# Shaping a nanobody against Peptidase M15A

The target, bacterial Peptidase M15A: MSLIEYKLKSAWPKSRYPNISFDEWACSHSGRCVVDKDFLDRLQALRTKLGFPLIITSGYRSETHPVEAKKKKLGAHTTGKAVDIKISGAKAWELLMSCSEFGFTGIGLKQTGDMDSRFIHLDTMTEGEGFPRPWVWTY

The starting nanobody: QVQLVESGGGLVQPGRSLRLSCAASGYTGSFASMAWYRQAPGKQRELVASILLDIIIDYADSVKGRFTISRDNGKNTVYLQMNSLKPEDTAVYYCNVRYFGYWGQGTQVTVSS

The predicted pose of the binder on its target:
């Protein structure tokens, strides 16, 4: 088990994750910041490889987050092993072509509608956790 | 087929150094993360060091300050520099590609007077 909860923003490991902030990762509903170390290491490496900012719109979600509370089965974001990235166009293509190198096996695509609303979901969930993987889906 | 070939093992006296190498073949892309594990007789395999790209490096507590993991830029070759070797470092050392689950056959390191 590699989960770490950061209760204070000042304890955030900035040197390990220079491009991912406490505020971006914390649950927007509860303010809790739970990190799967292996997942966040992979996300930082992907960001470094791509060379452009990743706009994180959702990292960790607590079980009480309105999106998760509506589900019959808790989503991948409640494990700290998922991220939603606001991205479209050529950068979305570059992200998709690079992400398998880092073992992201769950890929959700929202690439329709207004450009500003487009995003890609990445996760590292497994069959043993009840998620068919590798898997690609659309919203 | 991806093949991982370790080299550089051997028999050395305590306090000496060895440098292990692991070369991957049969893969045209790059591997983001490579690692060294070791397994001593009668013990479970344990992580020694891992490197993700060249920016995130982790070591087992028992080897910190003595061992250094490194890799060639953009190549699928990883190294382990092992300084100040101790008898408890005696083990078979395995190269691993973490996100793909590829393993080498291992190279023996024996530290004995």
């Amino acid at each position: 088990m590699s989960l770490i909860e950061y209760k204070l923003k000042s304890a955030w490991p900035k040197s390990r994750y220079p491009n991912i902030s406490f505020d971006e990762w914390a649950c927007s509903h509860s303010g809790r910041c739970v990190v799967d170390k292996d997942f966040l290491d992979r996300l930082q490496a992907l960001r470094t490889k791509l060379g452009f900012p990743l706009i994180i719109t959702s990292g960790y979600r607590s079980e009480t987050h309105p999106v998760e509370a509506k589900k019959k089965k808790l989503g991948a974001h409640t494990t700290g092993k998922a991220v939603d990235i606001k991205i479209s166009g050529a950068k979305a293509w570059e992200l998709l072509m690079s992400c398998s190198e880092f073992g992201f096996t769950g890929i959700g695509l929202k690439q329709t509608g207004d450009m500003d609303s487009r995003f890609i979901h990445l996760d590292t969930m497994t069959e043993g956790e009840g998620f068919p993987r590798p898997w690609v889906w659309t919203y | 087929q991806v093949q991982l070939v370790e080299s550089g093992g051997g028999l050395v006296q305590p306090g000496r150094s060895l440098r292990l190498s692991c070369a991957a073949s049969g893969y045209t892309g790059s591997f983001a993360s490579m690692a060294w594990y070791r397994q001593a007789p009668g013990k479970q395999r344990e992580l020694v060091a891992s490197i993700l790209l060249d920016i995130i490096i982790d070591y087992a507590d028992s080897v910190k300050g003595r061992f250094t993991i490194s890799r060639d830029n953009g190549k699928n070759t990883v190294y382990l520099q092992m300084n100040s070797l101790k008898p408890e470092d005696t083990a078979v050392y395995y190269c691993n590609v973490r996100y793909f689950g590829y393993w080498g056959q291992g190279t023996q390191v024996t530290v004995s007077s």

The site spans the target's helical stretches Lys37 to Lys49 and Ser100 to Phe102, plus loop residues Ser15 to Pro18 and Gly103. Numbering is sequential along each chain, not by an antibody scheme. Every structure and outcome here is a prediction, with no binding measurement behind it. All swaps are in the binder and are made on the working design, the best so far.

## Across the binding loops

Problem: What does Ala32→Pro/Leu52→Phe/Ile55→Val/Arg98→Asn do?

Solution: The modelled interface deteriorates sharply. No reliable pose emerges. The original residues reach the target's Asp38, Asp41, Ala45, Thr48, Glu101 and Phe102, and no single swap can be blamed.

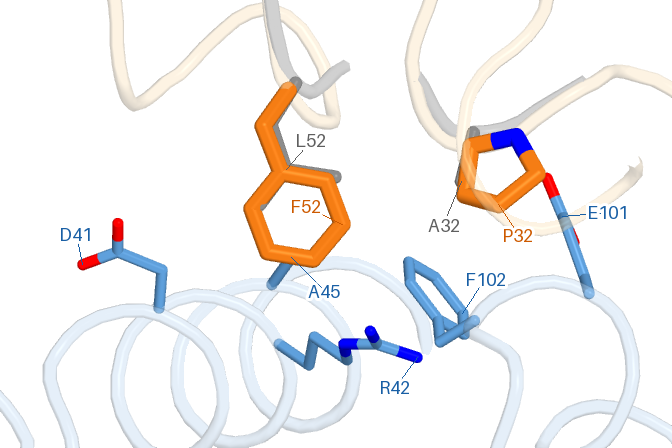
Leu52→Phe and Ala32→Pro overlaid on the earlier pose near target Asp41, Ala45 and Phe102, with old side chains gray, new ones orange and target residues blue. These views use one predicted model apiece and draw its polar contacts as dashes; the text goes by what most predictions agree on, which may be fewer bonds.

Problem: How does Ser30→Thr/Leu53→Gly/Arg98→Ile/Phe100→Arg fare?

Solution: The modelled interface improves, making this the working design. Arg100 forms a salt bridge with the target's Glu101, which phenylalanine only grazed. That may offset the losses: Ser30's hydrogen bond to Glu101, Arg98's bridge to target Asp38, and packing by binder positions 52 and 53 on target Ala45 and Phe102.

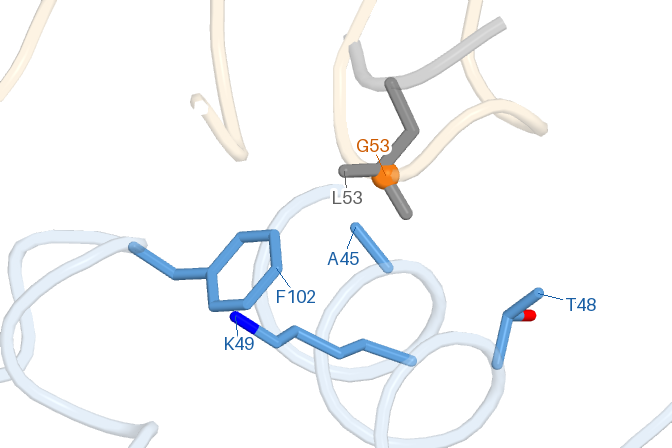
Leu53→Gly beside target Ala45, Thr48 and Phe102.

Problem: What follows from Tyr27→Asn/Gly53→Gln/Ile55→Phe/Tyr99→Asn?

Solution: A steep deterioration of the modelled interface, with no dependable placement. Tyr99, in CDR3, lies against the target's Arg42, Phe102 and Gly103. Losing its broad ring is one possible cause among the four swaps.

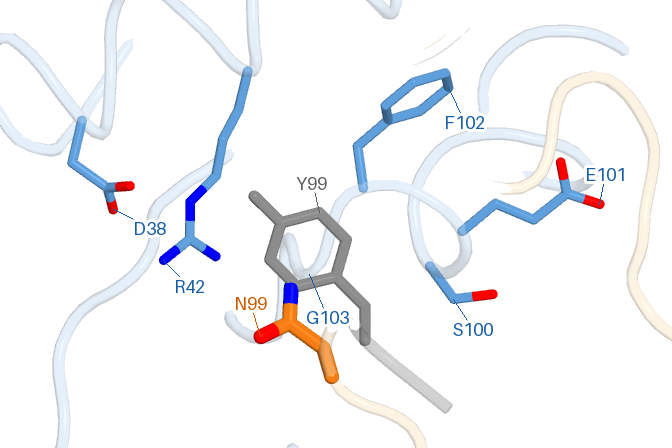
Tyr99→Asn overlaid on the earlier pose near target Arg42, Phe102 and Gly103.

Problem: Does Ser33→Ala, in CDR1, matter?

Solution: It improves the modelled interface and joins the working design. Both residues only brush the target's Glu101 and Phe102, and binder Ile55 stops packing on target Thr48, so contacts don't explain the gain. A methyl may suit the aromatic neighbour better than a hydroxyl.

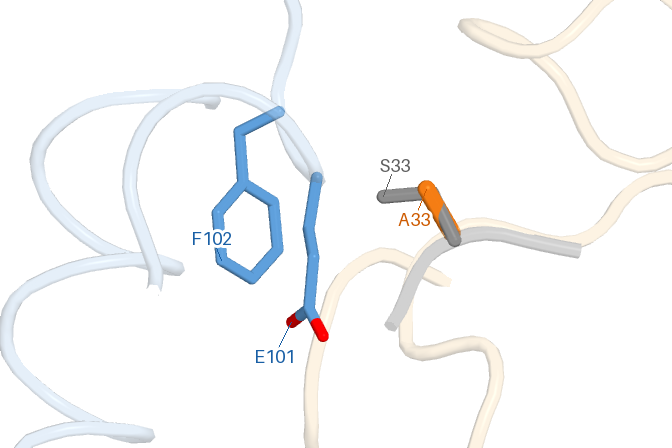
Ser33→Ala beside target Glu101 and Phe102.

## CDR2 and the target's helix

Problem: What comes of Gly53→Glu/Ile57→Gln?

Solution: The modelled interface deteriorates. Yet Glu53 packs on the target's Ala45, Thr48 and Lys49, where glycine made little contact, and Gln57 gains a backbone hydrogen bond to target Arg16. Partly burying a charge may cost more than these contacts return.

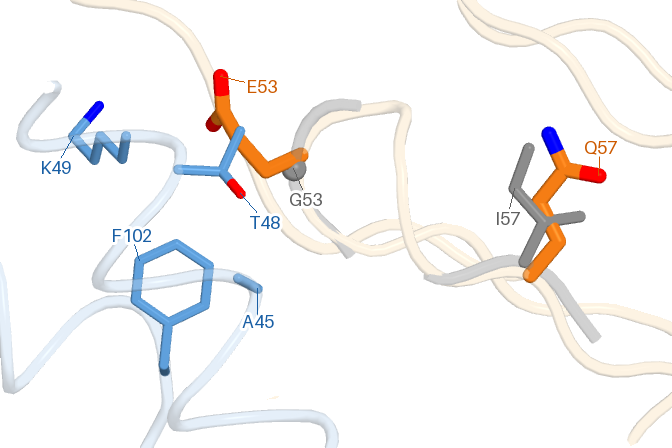
Gly53→Glu/Ile57→Gln, with target Ala45, Thr48 and Lys49.

Problem: What happens with Asp58→Leu?

Solution: The modelled interface deteriorates badly, and the pose becomes uncertain. Asp58 forms salt bridges with the target's Arg16 and Lys37, which leucine cannot. That pairing apparently outweighs any repulsion from nearby target Asp41.

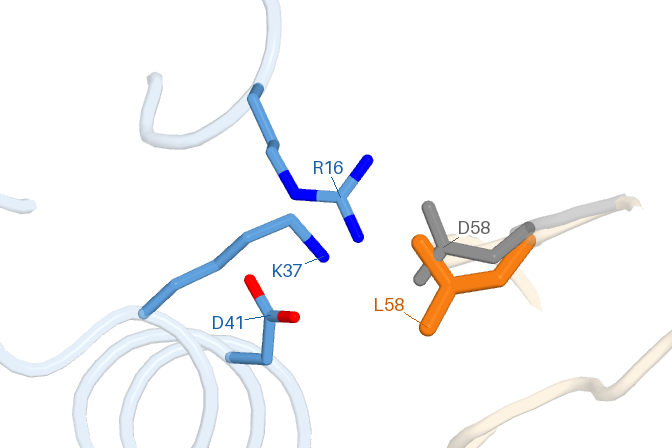
Asp58→Leu overlaid on the earlier pose near target Arg16, Lys37 and Asp41.

Problem: Where does Ile56→Ser/Tyr99→Ser lead?

Solution: To a heavy deterioration of the modelled interface, with no trustworthy pose. Ile56 rests on the target's Arg16, Asp41 and Gln44. Tyr99 hydrogen-bonds to target Arg42 and covers Glu101 to Gly103. Serine is probably too small for one or both roles.

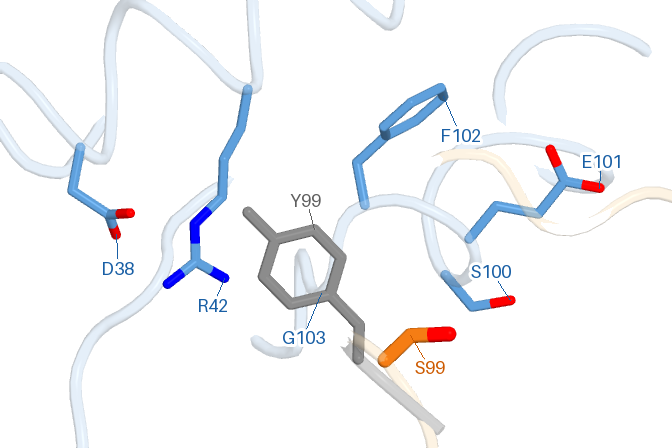
Tyr99→Ser overlaid on the earlier pose near target Arg42 and Glu101 to Gly103.

Problem: How about Leu52→Asp/Asp54→Ser/Asp58→Gly/Tyr99→His?

Solution: The modelled interface deteriorates greatly, leaving no convincing pose. The swaps remove Asp58's salt bridges, shrink Tyr99's ring and put an acid where Leu52 meets the target's acidic Asp41. Any of these could contribute.

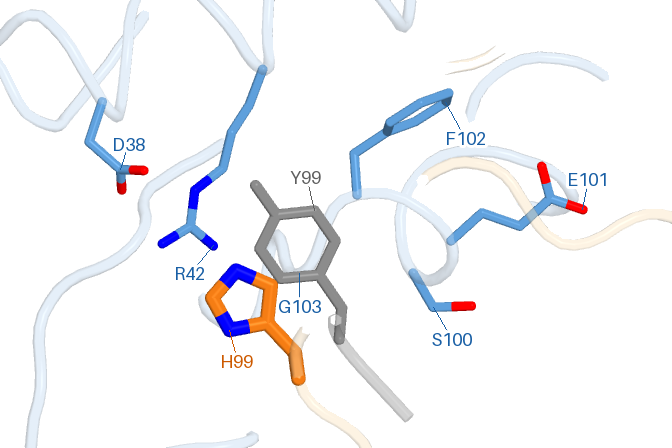
Tyr99→His overlaid on the earlier pose near target Arg42 and Phe102.

Problem: What is the effect of Leu52→Gly/Ile56→Thr?

Solution: A large deterioration in the modelled interface, without a settled pose. Both original side chains pack on the target's Asp41, so trimming them together may strip too much nonpolar surface from this patch.

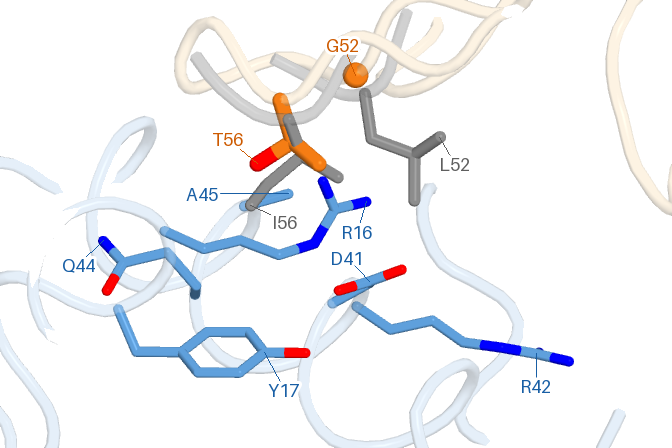
Ile56→Thr and Leu52→Gly overlaid on the earlier pose near target Arg16, Asp41 and Gln44.

## Around the target's Glu101 and Phe102

Problem: What does Ala32→Asn change?

Solution: The modelled interface holds about level, and Ala32 stays. Asparagine keeps the packing on the target's Phe102 and adds hydrogen bonds to Glu101, while binder Tyr99 loses its packing on Glu101. The gains may merely balance that loss and the cost of shedding water.

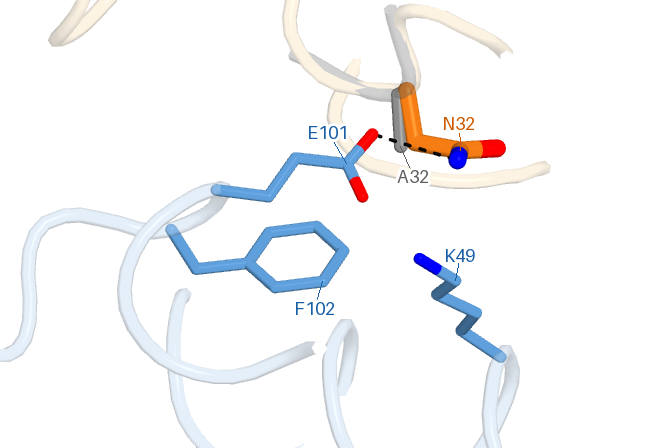
Ala32→Asn beside target Glu101 and Phe102.

Problem: How does Asp58→Leu/Tyr99→Ile turn out?

Solution: The modelled interface deteriorates severely, and no credible pose appears. Asp58→Leu does this alone, so the variant says little about isoleucine in place of the binder's Tyr99.

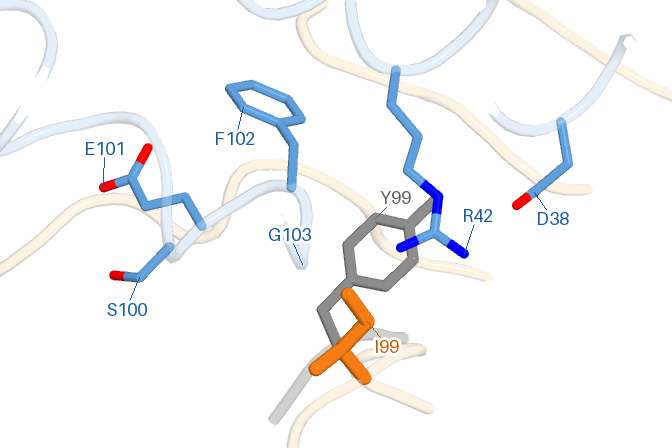
Tyr99→Ile overlaid on the earlier pose near target Arg42 and Phe102.

Problem: What about Asp54→Pro/Arg100→Lys?

Solution: The modelled interface improves, and both swaps are carried forward. Pro54 packs on the target's Thr48, which aspartate hardly reached, and may stiffen CDR2. Binder Arg100 by now has no steady partner, whereas lysine hydrogen-bonds to the target's Ser100. Binder Leu52 also regains target Ala45, and Ile55 shifts from target Gln44 to Arg16. Neither swap can claim sole credit.

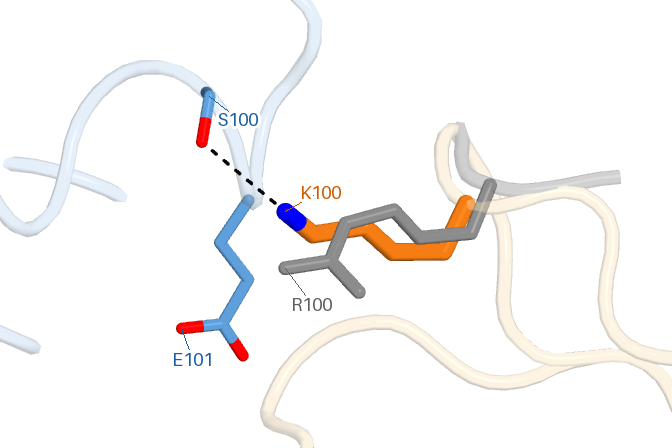
Arg100→Lys beside target Ser100 and Glu101.

Problem: Does Phe31→Leu/Leu52→Gln shift anything?

Solution: The modelled interface is essentially unchanged, so the working design stands. Phe31 only skims the target's Glu101, and leucine makes no steady contact. Gln52 trades packing on target Ala45 for faint touches, suggesting that leucine is not essential there.

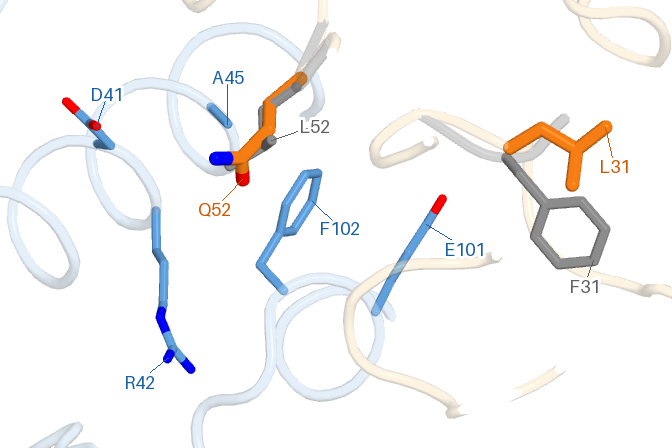
Leu52→Gln and Phe31→Leu near target Asp41, Ala45, Glu101 and Phe102.

Problem: What results from Ala33→Ser?

Solution: The modelled interface deteriorates. Ala33 now packs on the target's Phe102, while serine only grazes it and Glu101. Swaps in both directions thus favor alanine, plausibly for its nonpolar methyl.

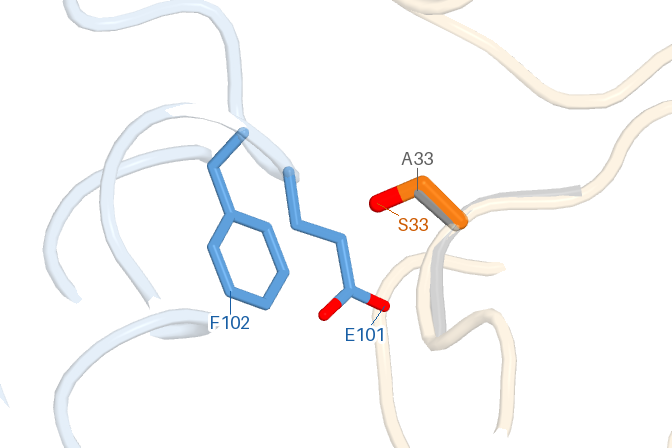
Ala33→Ser beside target Glu101 and Phe102.

## Where CDR2 and CDR3 meet the target

Problem: How does Leu52→Arg/Lys100→Asn play out?

Solution: The modelled interface deteriorates drastically, and the binder cannot be placed with confidence. Leu52 sits on the target's Ala45, where a long, charged arginine may fit poorly. Asparagine may also be too short to copy Lys100's hydrogen bond to target Ser100.

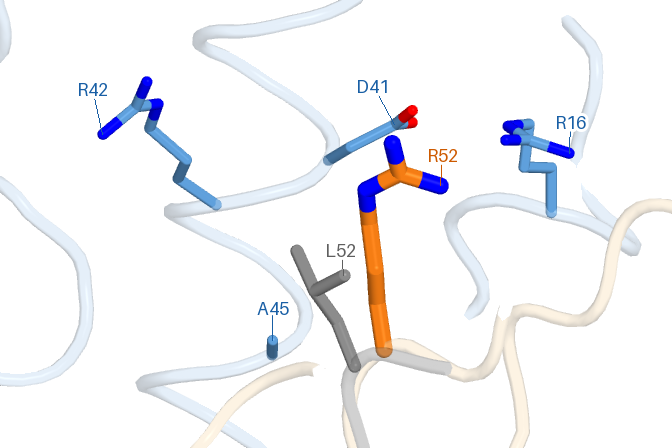
Leu52→Arg overlaid on the earlier pose near target Asp41, Arg42 and Ala45.

Problem: What does Ile56→Leu bring?

Solution: A major deterioration of the modelled interface. Leucine still packs on the target's Arg16, Asp41 and Gln44 and adds Ala45, though binder Ile55 loses Arg16. These contacts hardly explain the size of the drop. Isoleucine's branching near the backbone may help shape the loop.

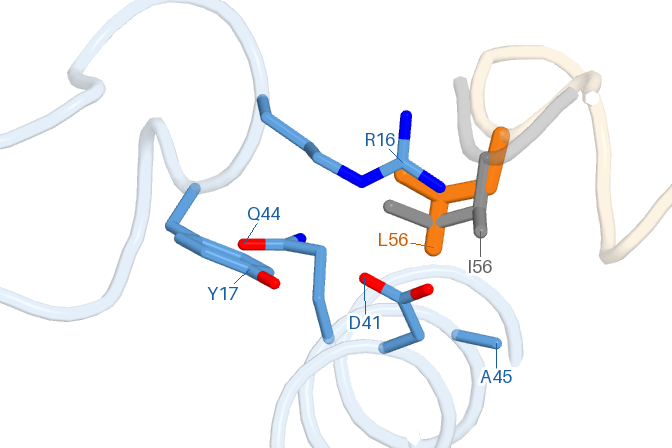
Ile56→Leu among target Arg16, Asp41, Gln44 and Ala45.

Problem: What happens with Pro54→Ile/Tyr99→His?

Solution: The modelled interface deteriorates by a wide margin. Ile54 loses the target's Thr48, and His99 hydrogen-bonds to target Arg42 but lacks tyrosine's broad packing. Binder Ala32 and Lys100 lose their hydrogen bonds too. Some packing gained elsewhere apparently cannot compensate.

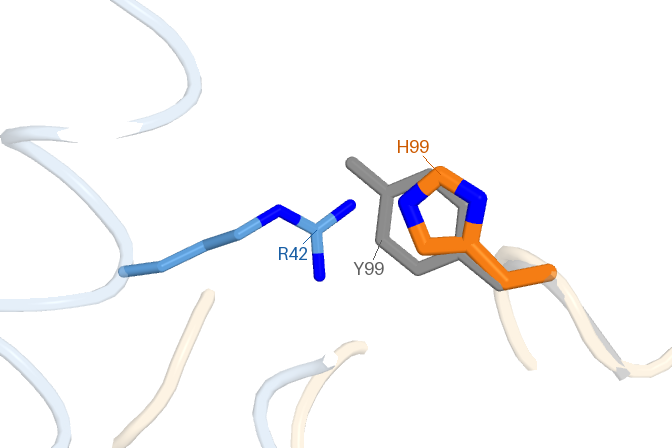
Tyr99→His near target Arg42, with the old binder overlaid on the new pose.

## What this target wants

The best design carries Ser30→Thr/Ser33→Ala/Leu53→Gly/Asp54→Pro/Arg98→Ile/Phe100→Lys. Its modelled interface is confidently predicted and greatly improved over the start.

Its sequence: QVQLVESGGGLVQPGRSLRLSCAASGYTGTFAAMAWYRQAPGKQRELVASILGPIIIDYADSVKGRFTISRDNGKNTVYLQMNSLKPEDTAVYYCNVIYKGYWGQGTQVTVSS

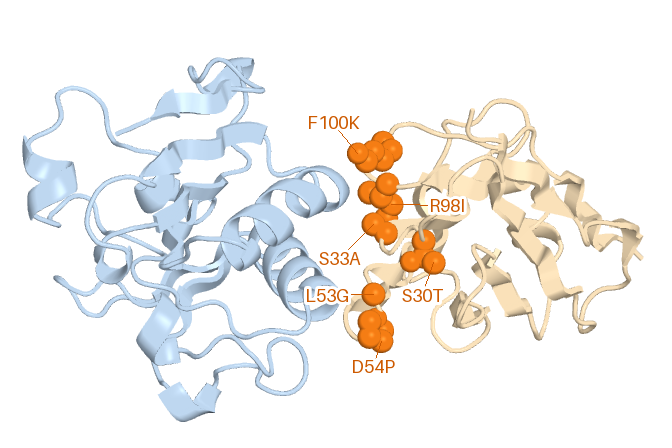
The final complex, with the target pale blue, the binder pale orange and side chains that differ from the start as orange spheres.

The predictions most clearly favor three binder residues, each tested alone: acidic Asp58 between the target's Arg16 and Lys37, branched Ile56 against target Arg16, Asp41 and Gln44, and small, nonpolar Ala33 on target Phe102.

They also favor Tyr99's broad ring across the target's Arg42 and Glu101 to Gly103. Every variant replacing it fares far worse, though always alongside other swaps. Pro54 on target Thr48 and Lys100 reaching target Ser100 are favored as a pair. Binder position 32 accepts alanine or asparagine, and position 52 appears to accept a medium-sized, uncharged side chain.

The predictions argue against removing the binder's charge at 58, reshaping 56 or adding a hydroxyl at 33, and more tentatively against shrinking 99 or placing a charge at 52 or 53. Extra contacts alone do not ensure a better modelled interface.